# Substitutions in an antibody Fv designed against a PadR-domain protein

The target was a Micrococcaceae protein containing the N-terminal domain of a PadR transcription regulator. The site combined helical surface with loops and presented aromatic, aliphatic and basic side chains.

Target sequence: MDIWQWREEFARAALRYAVLAALSFRDAHGYQLLTYLKEKGFGNIKGGTLYPVLARMEDEGLLRHSWDTSNTGPARKILMLTDEGRSQVEIAERAWKDISLSLKMLTSTAA

Starting Fv: VH: EVQLVESGGGLVQPGRSLRLSCAASGFTFSSYSMHWVRQVPGKGLEWVSGIYEGEGGTGYVKSVKGRFTISRDNAKNSLYLQMNSLRAEDTALYYCVKALEEDGLEGYFDSWGQGTLVTVSS VL: DIQMTQSPSTLSASVGDRVTITCRASQSIDDMLAWYQQKPGKAPKFLIYKASTLYRGTPSRFSGSGDGTEFSLTISSLQPDDFATYYCLEDFGDSITFGQGTKVEIK

A model of the two together, with the target as the first chain:
């Protein structure tokens, strides 16, 4: 397994945190969020992976949506954090930092 | 078993109105987005309009926006398309379709009715 | 607006042939592509979604591939039941667009 394959495994594990972080700065359509995450280093994420994660996060009360019907074509969901979702951004960040530290302790232990 | 049965098609003159209905069964109707797709002679399939779960947002293809109105009655498991100011180019077989609900995937049409024919002609 | 172009428009083949149909998007649609089969006088039947995921009941001889702008539907060994018109569908961003169709005919 090369470095790229490891990065993909870690990116999948971080995806829910990445969604929280991205939406903490701006409400977005799902496809805008997908494009943004790809630009920020989640380049192998696919819409078929992201959209089910977004739906699950909404079912869990972390996200909500409003409908944008201002244009022609299908109605567009605009996704945003709920108050609960917003509170989870800092918790997820702390948890991620804690795991990273734990991994460092495992690899730096000499005896 | 999912069943979708369209009705209300027919022959009408340009400028007149028609209302299509779709009776749905075999699934929790209110939980799914519902759509109309038409098949125009000499052309393939064209998405016309959609209404999202729980009487959420509505959408229309550019050529029908302002003339057609999609609606649903979740208590009656029914989908409707009110078609006003009909034109010859609206002539098509109109399908009632149910979108797949796979955790936020709402635009894949997994169940289709038999279609109801609308002919707009002088 | 996203445009979907299928090729070929018509394909003649024999039972047992390996058949490949392509669908090209005018801009990236990631993996947000579906395939449908339609026989004369019948409604379209849902075959594949997310570019490569078989819908329940789709025979295993069907496969889908592609990502971004180029997609294909392959039938590994054509059966008599497979002579039909095939449509791709994109459901990305602000549009839902069908390709113009590919008719698979008996040679």
């Amino acid at each position: 397994m090369d470095i790229w394959q490891w990065r993909e495994e870690f990116a999948r594990a971080a995806l829910r945190y990445a969604v929280l972080a991205a939406l903490s700065f701006r409400d977005a359509h799902g496809y805008q969020l997908l494009t943004y995450l790809k630009e920020k280093g989640f380049g192998n994420i696919k819409g078929g992976t992201l959209y089910p994660v977004l739906a699950r996060m909404e079912d869990e009360g972390l996200l909500r949506h409003s409908w944008d019907t201002s244009n022609t074509g299908p109605a567009r969901k605009i996704l945003m954090l709920t108050d609960e979702g917003r509170s989870q951004v800092e918790i997820a960040e702390r948890a991620w930092k804690d795991i990273s530290l734990s991994l460092k302790m495992l690899t730096s232990t000499a005896a | 078993e999912v069943q979708l049965v369209e009705s209300g098609g027919g022959l009408v003159q340009p400028g007149r109105s028609l209302r299509l209905s779709c009776a749905a069964s075999g699934f929790t109707f209110s939980s799914y987005s519902m759509h109309w797709v038409r098949q125009v002679p000499g052309k393939g399939l064209e998405w016309v309009s959609g209404i999202y779960e729980g009487e959420g947002g509505t959408g229309y293809v550019k050529s029908v926006k302002g003339r057609f109105t999609i609606s649903r009655d979740n208590a009656k498991n029914s989908l409707y398309l009110q078609m006003n100011s009909l034109r010859a180019e609206d002539t098509a077989l109109y399908y009632c379709v149910k979108a797949l609900e796979e955790d936020g995937l709402e635009g894949y049409f997994d169940s289709w009715g038999q279609g109801t024919l609308v002919t707009v002609s002088s | 607006d996203i445009q979907m172009t299928q090729s070929p428009s018509t394909l003649s083949a024999s039972v047992g042939d390996r058949v490949t149909i392509t669908c090209r998007a005018s801009q990236s649609i990631d993996d947000m592509l579906a395939w449908y089969q339609q026989k004369p006088g019948k409604a379209p039947k849902f075959l594949i979604y997310k570019a490569s995921t078989l819908y329940r009941g789709t025979p295993s001889r069907f496969s889908g591939s592609g990502d971004g702008t180029e997609f294909s539907l392959t039938i590994s060994s054509l059966q008599p039941d497979d002579f039909a018109t095939y449509y791709c569908l994109e459901d990305f961003g602000d549009s839902i667009t069908f390709g113009q169709g590919t008719k698979v005919e008996i040679k």

All structures and outcomes were derived by computation, and none was measured experimentally. Binder residues are marked HC (heavy chain) or LC (light chain) and numbered sequentially along each chain. Each variant was made from, and compared with, the best design so far, termed the incumbent.

## HC D103E and HC G104T

In complex with the target, the CDR-H3 variant HC D103E/G104T was predicted to be affinity-reducing. HC D103 had rested against target P52, while HC G104 grazed target Y51 and A55. The variant could not be placed reliably, so its contacts offered no explanation, and the starting design remained the incumbent.

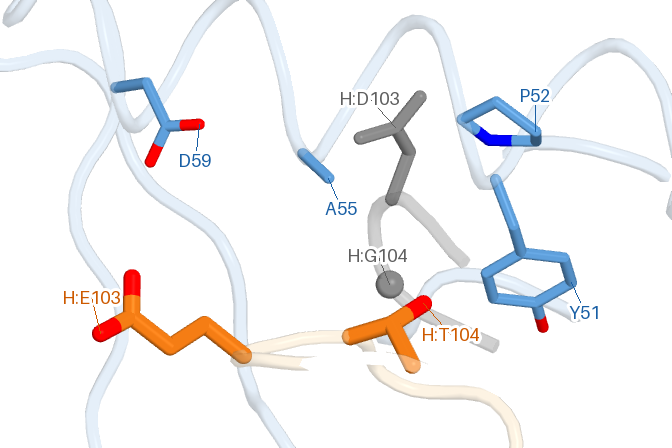
HC D103E and G104T laid onto the earlier pose near target Y51, P52 and A55, with old side chains gray, new ones orange and target residues blue. The close-ups each come from a single predicted structure, whose polar contacts are dashed; the text follows the consensus of the predictions, so the two can differ.

## LC D31S and LC I96W

Per the model, LC D31S with I96W probably impaired recognition of the target severely. In CDR-L1, LC D31 had contacted target K46 and hydrogen-bonded to the backbone of target G48; in CDR-L3, LC I96 had lain against target P74. No dependable pose emerged. A lost hydrogen bond or crowding by tryptophan may have been responsible, and both substitutions were dropped.

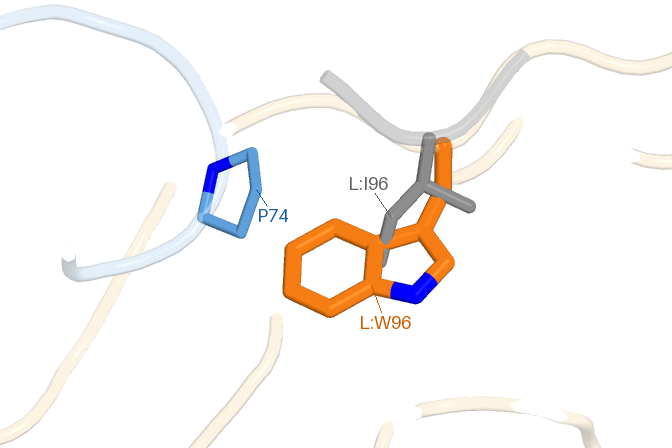
LC I96W laid onto the earlier pose beside target P74.

## LC D94E

For LC D94E, predicted binding was flat. The longer CDR-L3 side chain kept the hydrogen bond to target Y31 but no longer packed against it, suggesting that the polar contact mattered more. The substitution was not retained.

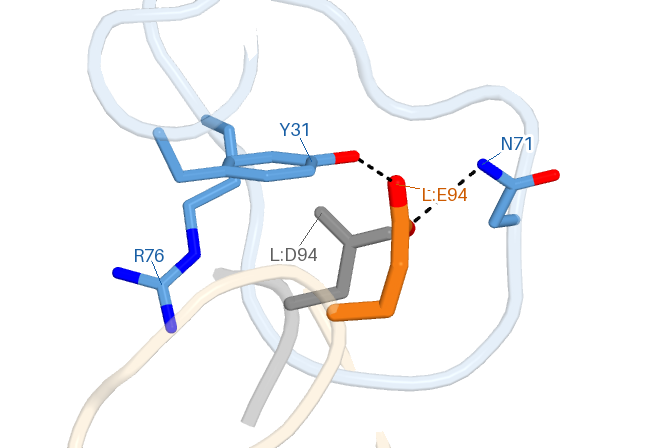
LC D94E with target Y31, N71 and R76.

## HC G107D

With HC G107D, modelled binding improved, and the variant became the incumbent. The CDR-H3 glycine had made no stable target contact, and aspartate only brushed target P74. Nearby, HC D103 exchanged its contact with target P52 for a backbone hydrogen bond to target K77, and HC L105 gained packing against target L54 and K77, although HC E106 lost its salt bridge to that lysine. Replacing glycine may therefore have helped by reshaping the loop.

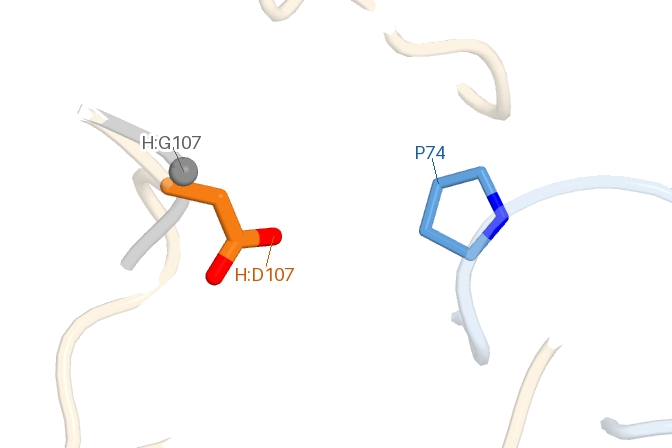
HC G107D beside target P74.

## HC L105F

The HC L105F variant was computed to be affinity-neutral. Phenylalanine preserved the CDR-H3 leucine's contacts with target Y51, L54 and K77 and also reached target A55 and L79. Leucine apparently covered this largely hydrophobic patch well enough, and it was kept.

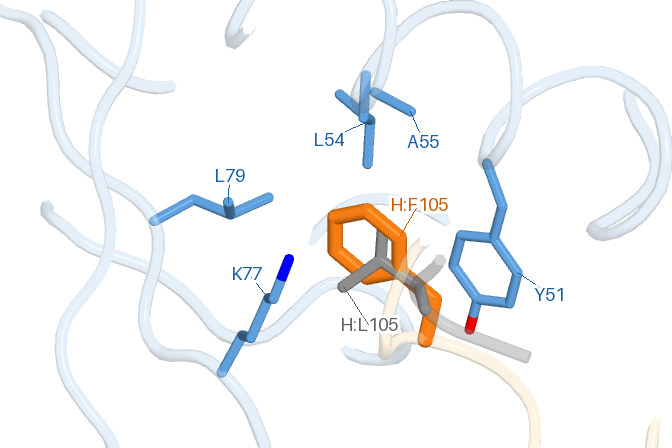
HC L105F among target Y51, L54, A55, K77 and L79.

## HC D107N

According to the model, HC D107N probably left recognition intact. Asparagine lay at the fringe of target P74 and R76. HC D103 gained contact with target A55 and traded its backbone hydrogen bond to target K77 for a salt bridge, but approached the like-charged target E58, while HC L105 lost packing against target Y51 and L54. These shifts may have cancelled, and a charge at HC 107 seemed dispensable. The incumbent kept aspartate.

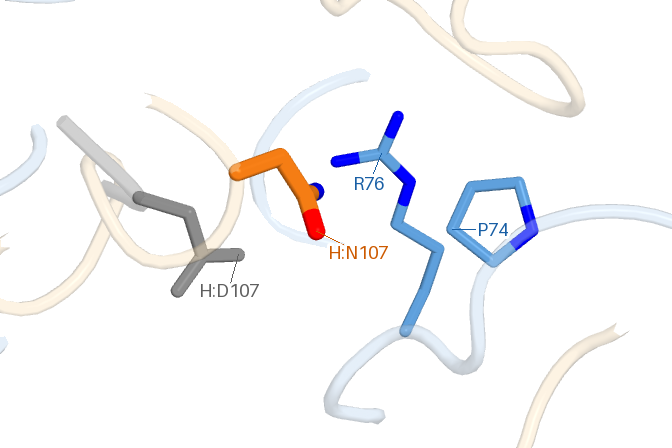
HC D107N near target P74 and R76.

## HC G104Y

For HC G104Y, predicted binding was down. Where glycine had only skimmed target K77, tyrosine packed against target L54, A55, E58, K77 and L79 and hydrogen-bonded to the glutamate. However, HC D103 lost its backbone hydrogen bond to target K77, HC L105 its contact with target L54, and LC K50 its contact with target G48. The ring seemingly fitted at the expense of the surrounding interface, and the variant was discarded.

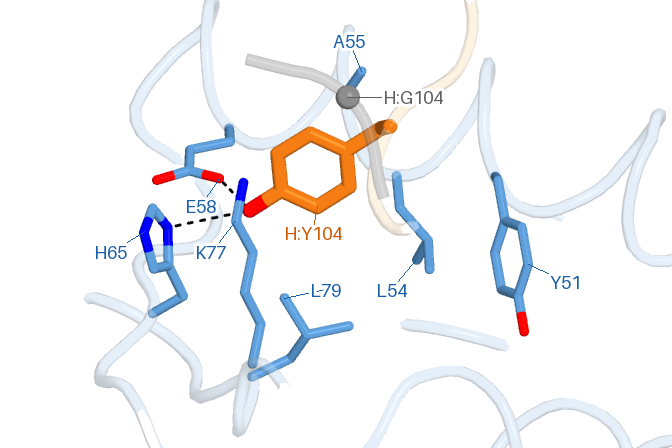
HC G104Y with target L54, A55, E58, K77 and L79.

## HC G57Y

With HC G57Y, modelled binding held steady. The CDR-H2 glycine had made only glancing contact with target W67 and A75, whereas tyrosine lay against target W67 and T69. At target K77, a main-chain hydrogen bond with HC G104 appeared and packing by HC L105 disappeared. The added surface brought no evident net benefit, and the incumbent was unchanged.

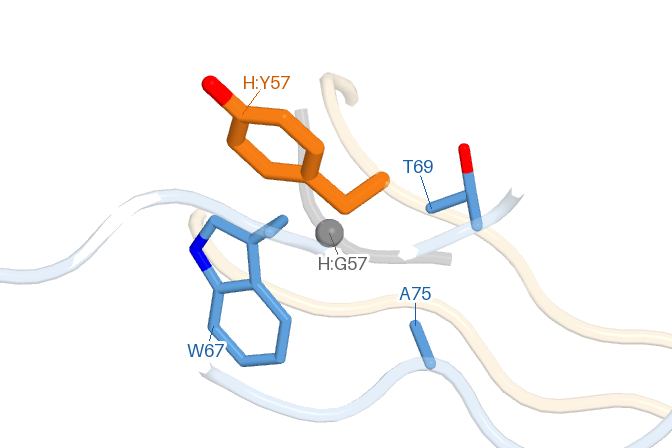
HC G57Y with target W67, T69 and A75.

## HC G59I

The HC G59I variant was predicted to be strongly affinity-reducing. This CDR-H2 glycine had sat at the edge of contact with target G73, P74 and A75, and with isoleucine no reliable complex was obtained. A branched side chain plausibly lacked room so close to the target backbone. Glycine was kept.

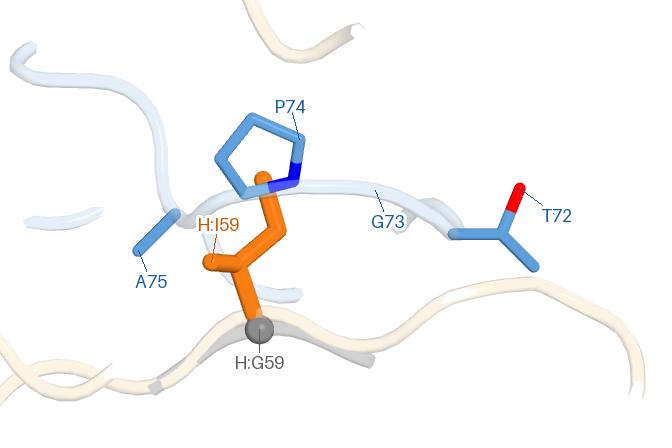
HC G59I laid onto the earlier pose beside target T72, G73, P74 and A75.

## HC G57A

Per the model, HC G57A probably enhanced recognition of the target, and it was carried forward. Alanine turned glycine's marginal contact with target W67 into packing, with no contacts gained or lost elsewhere. Since tyrosine had reached the same residue without benefit, a methyl group may have supplied the useful contact without the cost of accommodating a ring.

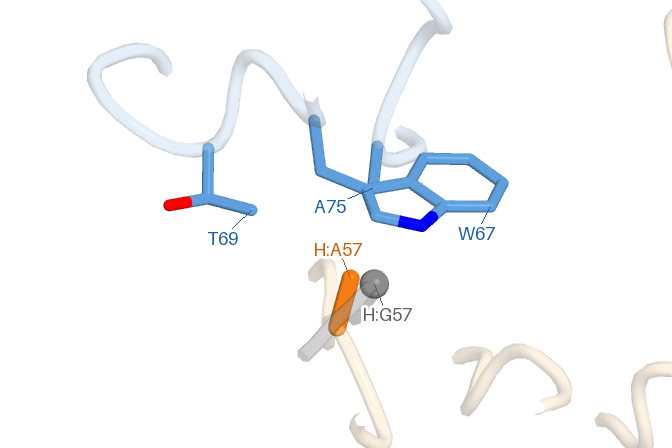
HC G57A with target W67, T69 and A75.

## LC K50R and LC F92V

For LC K50R with F92V, predicted binding was essentially flat. The CDR-L2 arginine still contacted target G48, and the CDR-L3 valine still contacted target Y31. LC S28 and M32 also came to engage that tyrosine, but HC D107 lost a salt bridge with target R76 that was present in the incumbent, and LC D30 and M32 lost packing against target K46 and G47, respectively. Gains and losses may have balanced, and neither substitution was adopted.

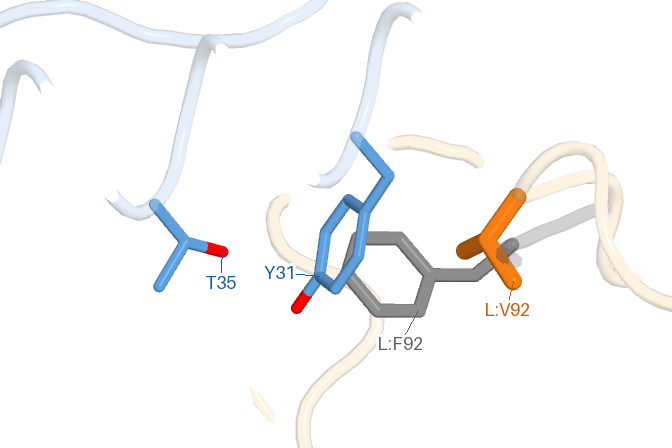
LC F92V with target Y31 and T35.

## HC G104V

With HC G104V, modelled binding deteriorated. In the incumbent, HC G104 formed a backbone hydrogen bond to target K77, which valine merely grazed. Every variant replacing this glycine had fared worse, suggesting that CDR-H3 needed its small size or backbone freedom. The substitution was rejected.

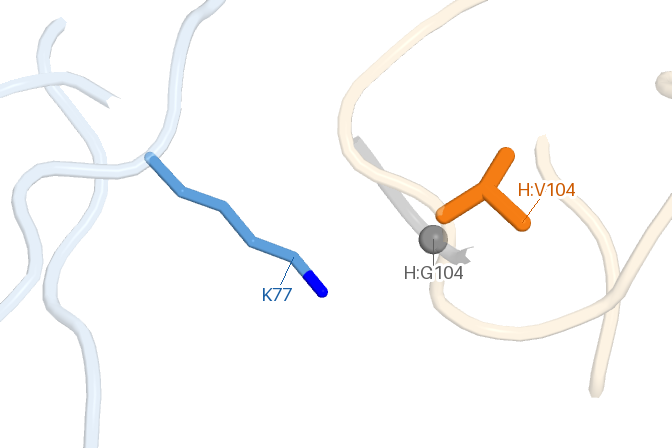
HC G104V beside target K77.

## HC Y52F and HC G59S

The CDR-H2 variant HC Y52F/G59S was computed to be strongly affinity-reducing and was discarded. HC Y52 had rested against target W67 and A75, and HC G59 had lightly touched target G73 to A75; the variant's pose was too uncertain to interpret. Together with HC G59I, the result suggested that even serine was too large there, although loss of the tyrosine hydroxyl could not be excluded as a cause.

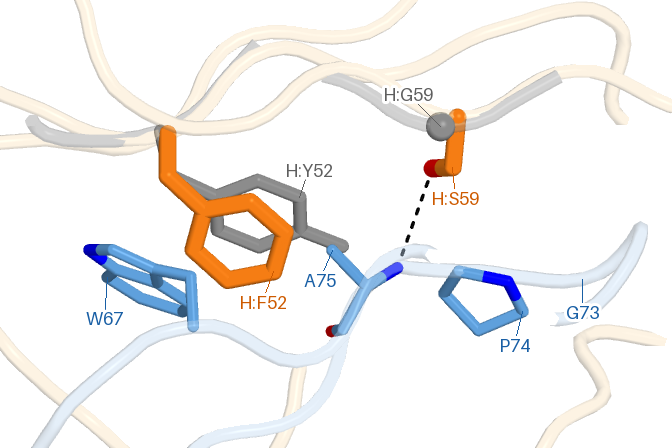
HC Y52F and G59S with target W67, G73, P74 and A75.

## LC D31G

According to the model, LC D31G probably impaired recognition. The hydrogen bond to the backbone of target G48 vanished, glycine made no persistent contact, and neighbouring LC D30 lost packing against target K46. The aspartate likely helped to anchor CDR-L1, and it was kept.

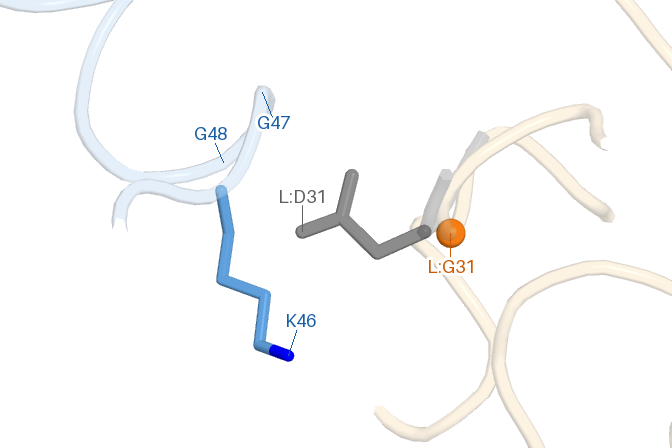
LC D31G with target K46, G47 and G48.

## LC D94N and LC I96D

For LC D94N with I96D, predicted binding was up, and both CDR-L3 substitutions were adopted. LC N94 preserved the hydrogen bond to target Y31 and added contact with target N71. LC D96 lay against target P74, as isoleucine had, and formed a salt bridge with target R76. Elsewhere, HC E55 and LC D31 gained packing against target W67 and K46, respectively, while HC L105 lost it against target L54. Charge pairing with the arginine was a plausible contributor, but neither substitution was tested alone.

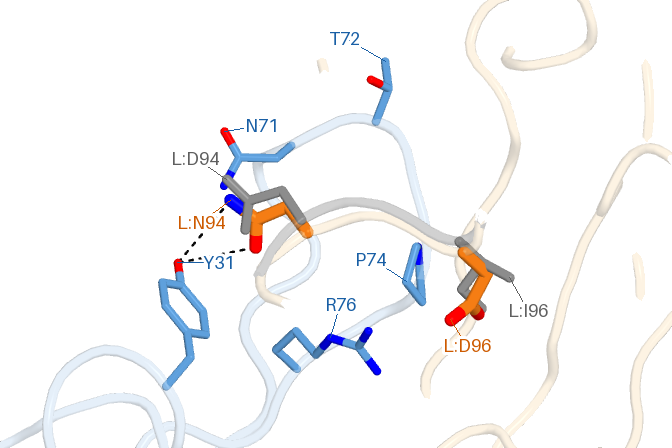
LC D94N and I96D with target Y31, N71, P74 and R76.

## HC G57A, HC G107D, LC D94N and LC I96D together

The best design overall carried these four substitutions and was predicted to bind far better than the starting Fv. Its interface was modelled with moderate confidence.

Final Fv: VH: EVQLVESGGGLVQPGRSLRLSCAASGFTFSSYSMHWVRQVPGKGLEWVSGIYEGEGATGYVKSVKGRFTISRDNAKNSLYLQMNSLRAEDTALYYCVKALEEDGLEDYFDSWGQGTLVTVSS VL: DIQMTQSPSTLSASVGDRVTITCRASQSIDDMLAWYQQKPGKAPKFLIYKASTLYRGTPSRFSGSGDGTEFSLTISSLQPDDFATYYCLEDFGNSDTFGQGTKVEIK

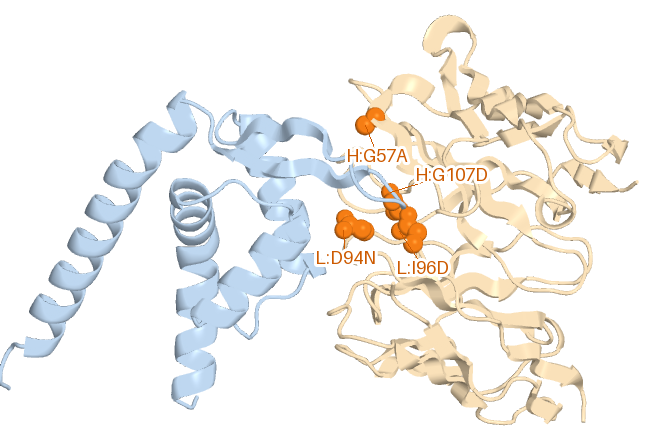
The final complex, with the target pale blue, the binder pale orange and side chains that differ from the start as orange spheres.

## What the predictions favored

The predictions favored acidic side chains facing the target's basic residues. In the final model, HC D107, LC D91 and LC D96 paired with target R76, LC D30 with target K38, and LC D67 with target K46, while LC D31 held the backbone of target G48. Asparagine served about as well as aspartate at HC 107, and LC 94 accepted polar side chains that hydrogen-bonded to target Y31.

Packing came from HC Y52 and a small alanine at HC 57 against target W67, from HC W47 against target G73 and P74, from leucine or phenylalanine at HC 105 against target Y51 and K77, and from a hydrophobic residue at LC 92 against target Y31.

The predictions disfavored replacing HC G59, HC G104 or LC D31, and possibly bulk at LC 96. Larger aromatic residues at HC 57, 104 and 105 added contacts without improving predicted binding, so close backbone approach and charge complementarity appeared to matter more than side-chain size.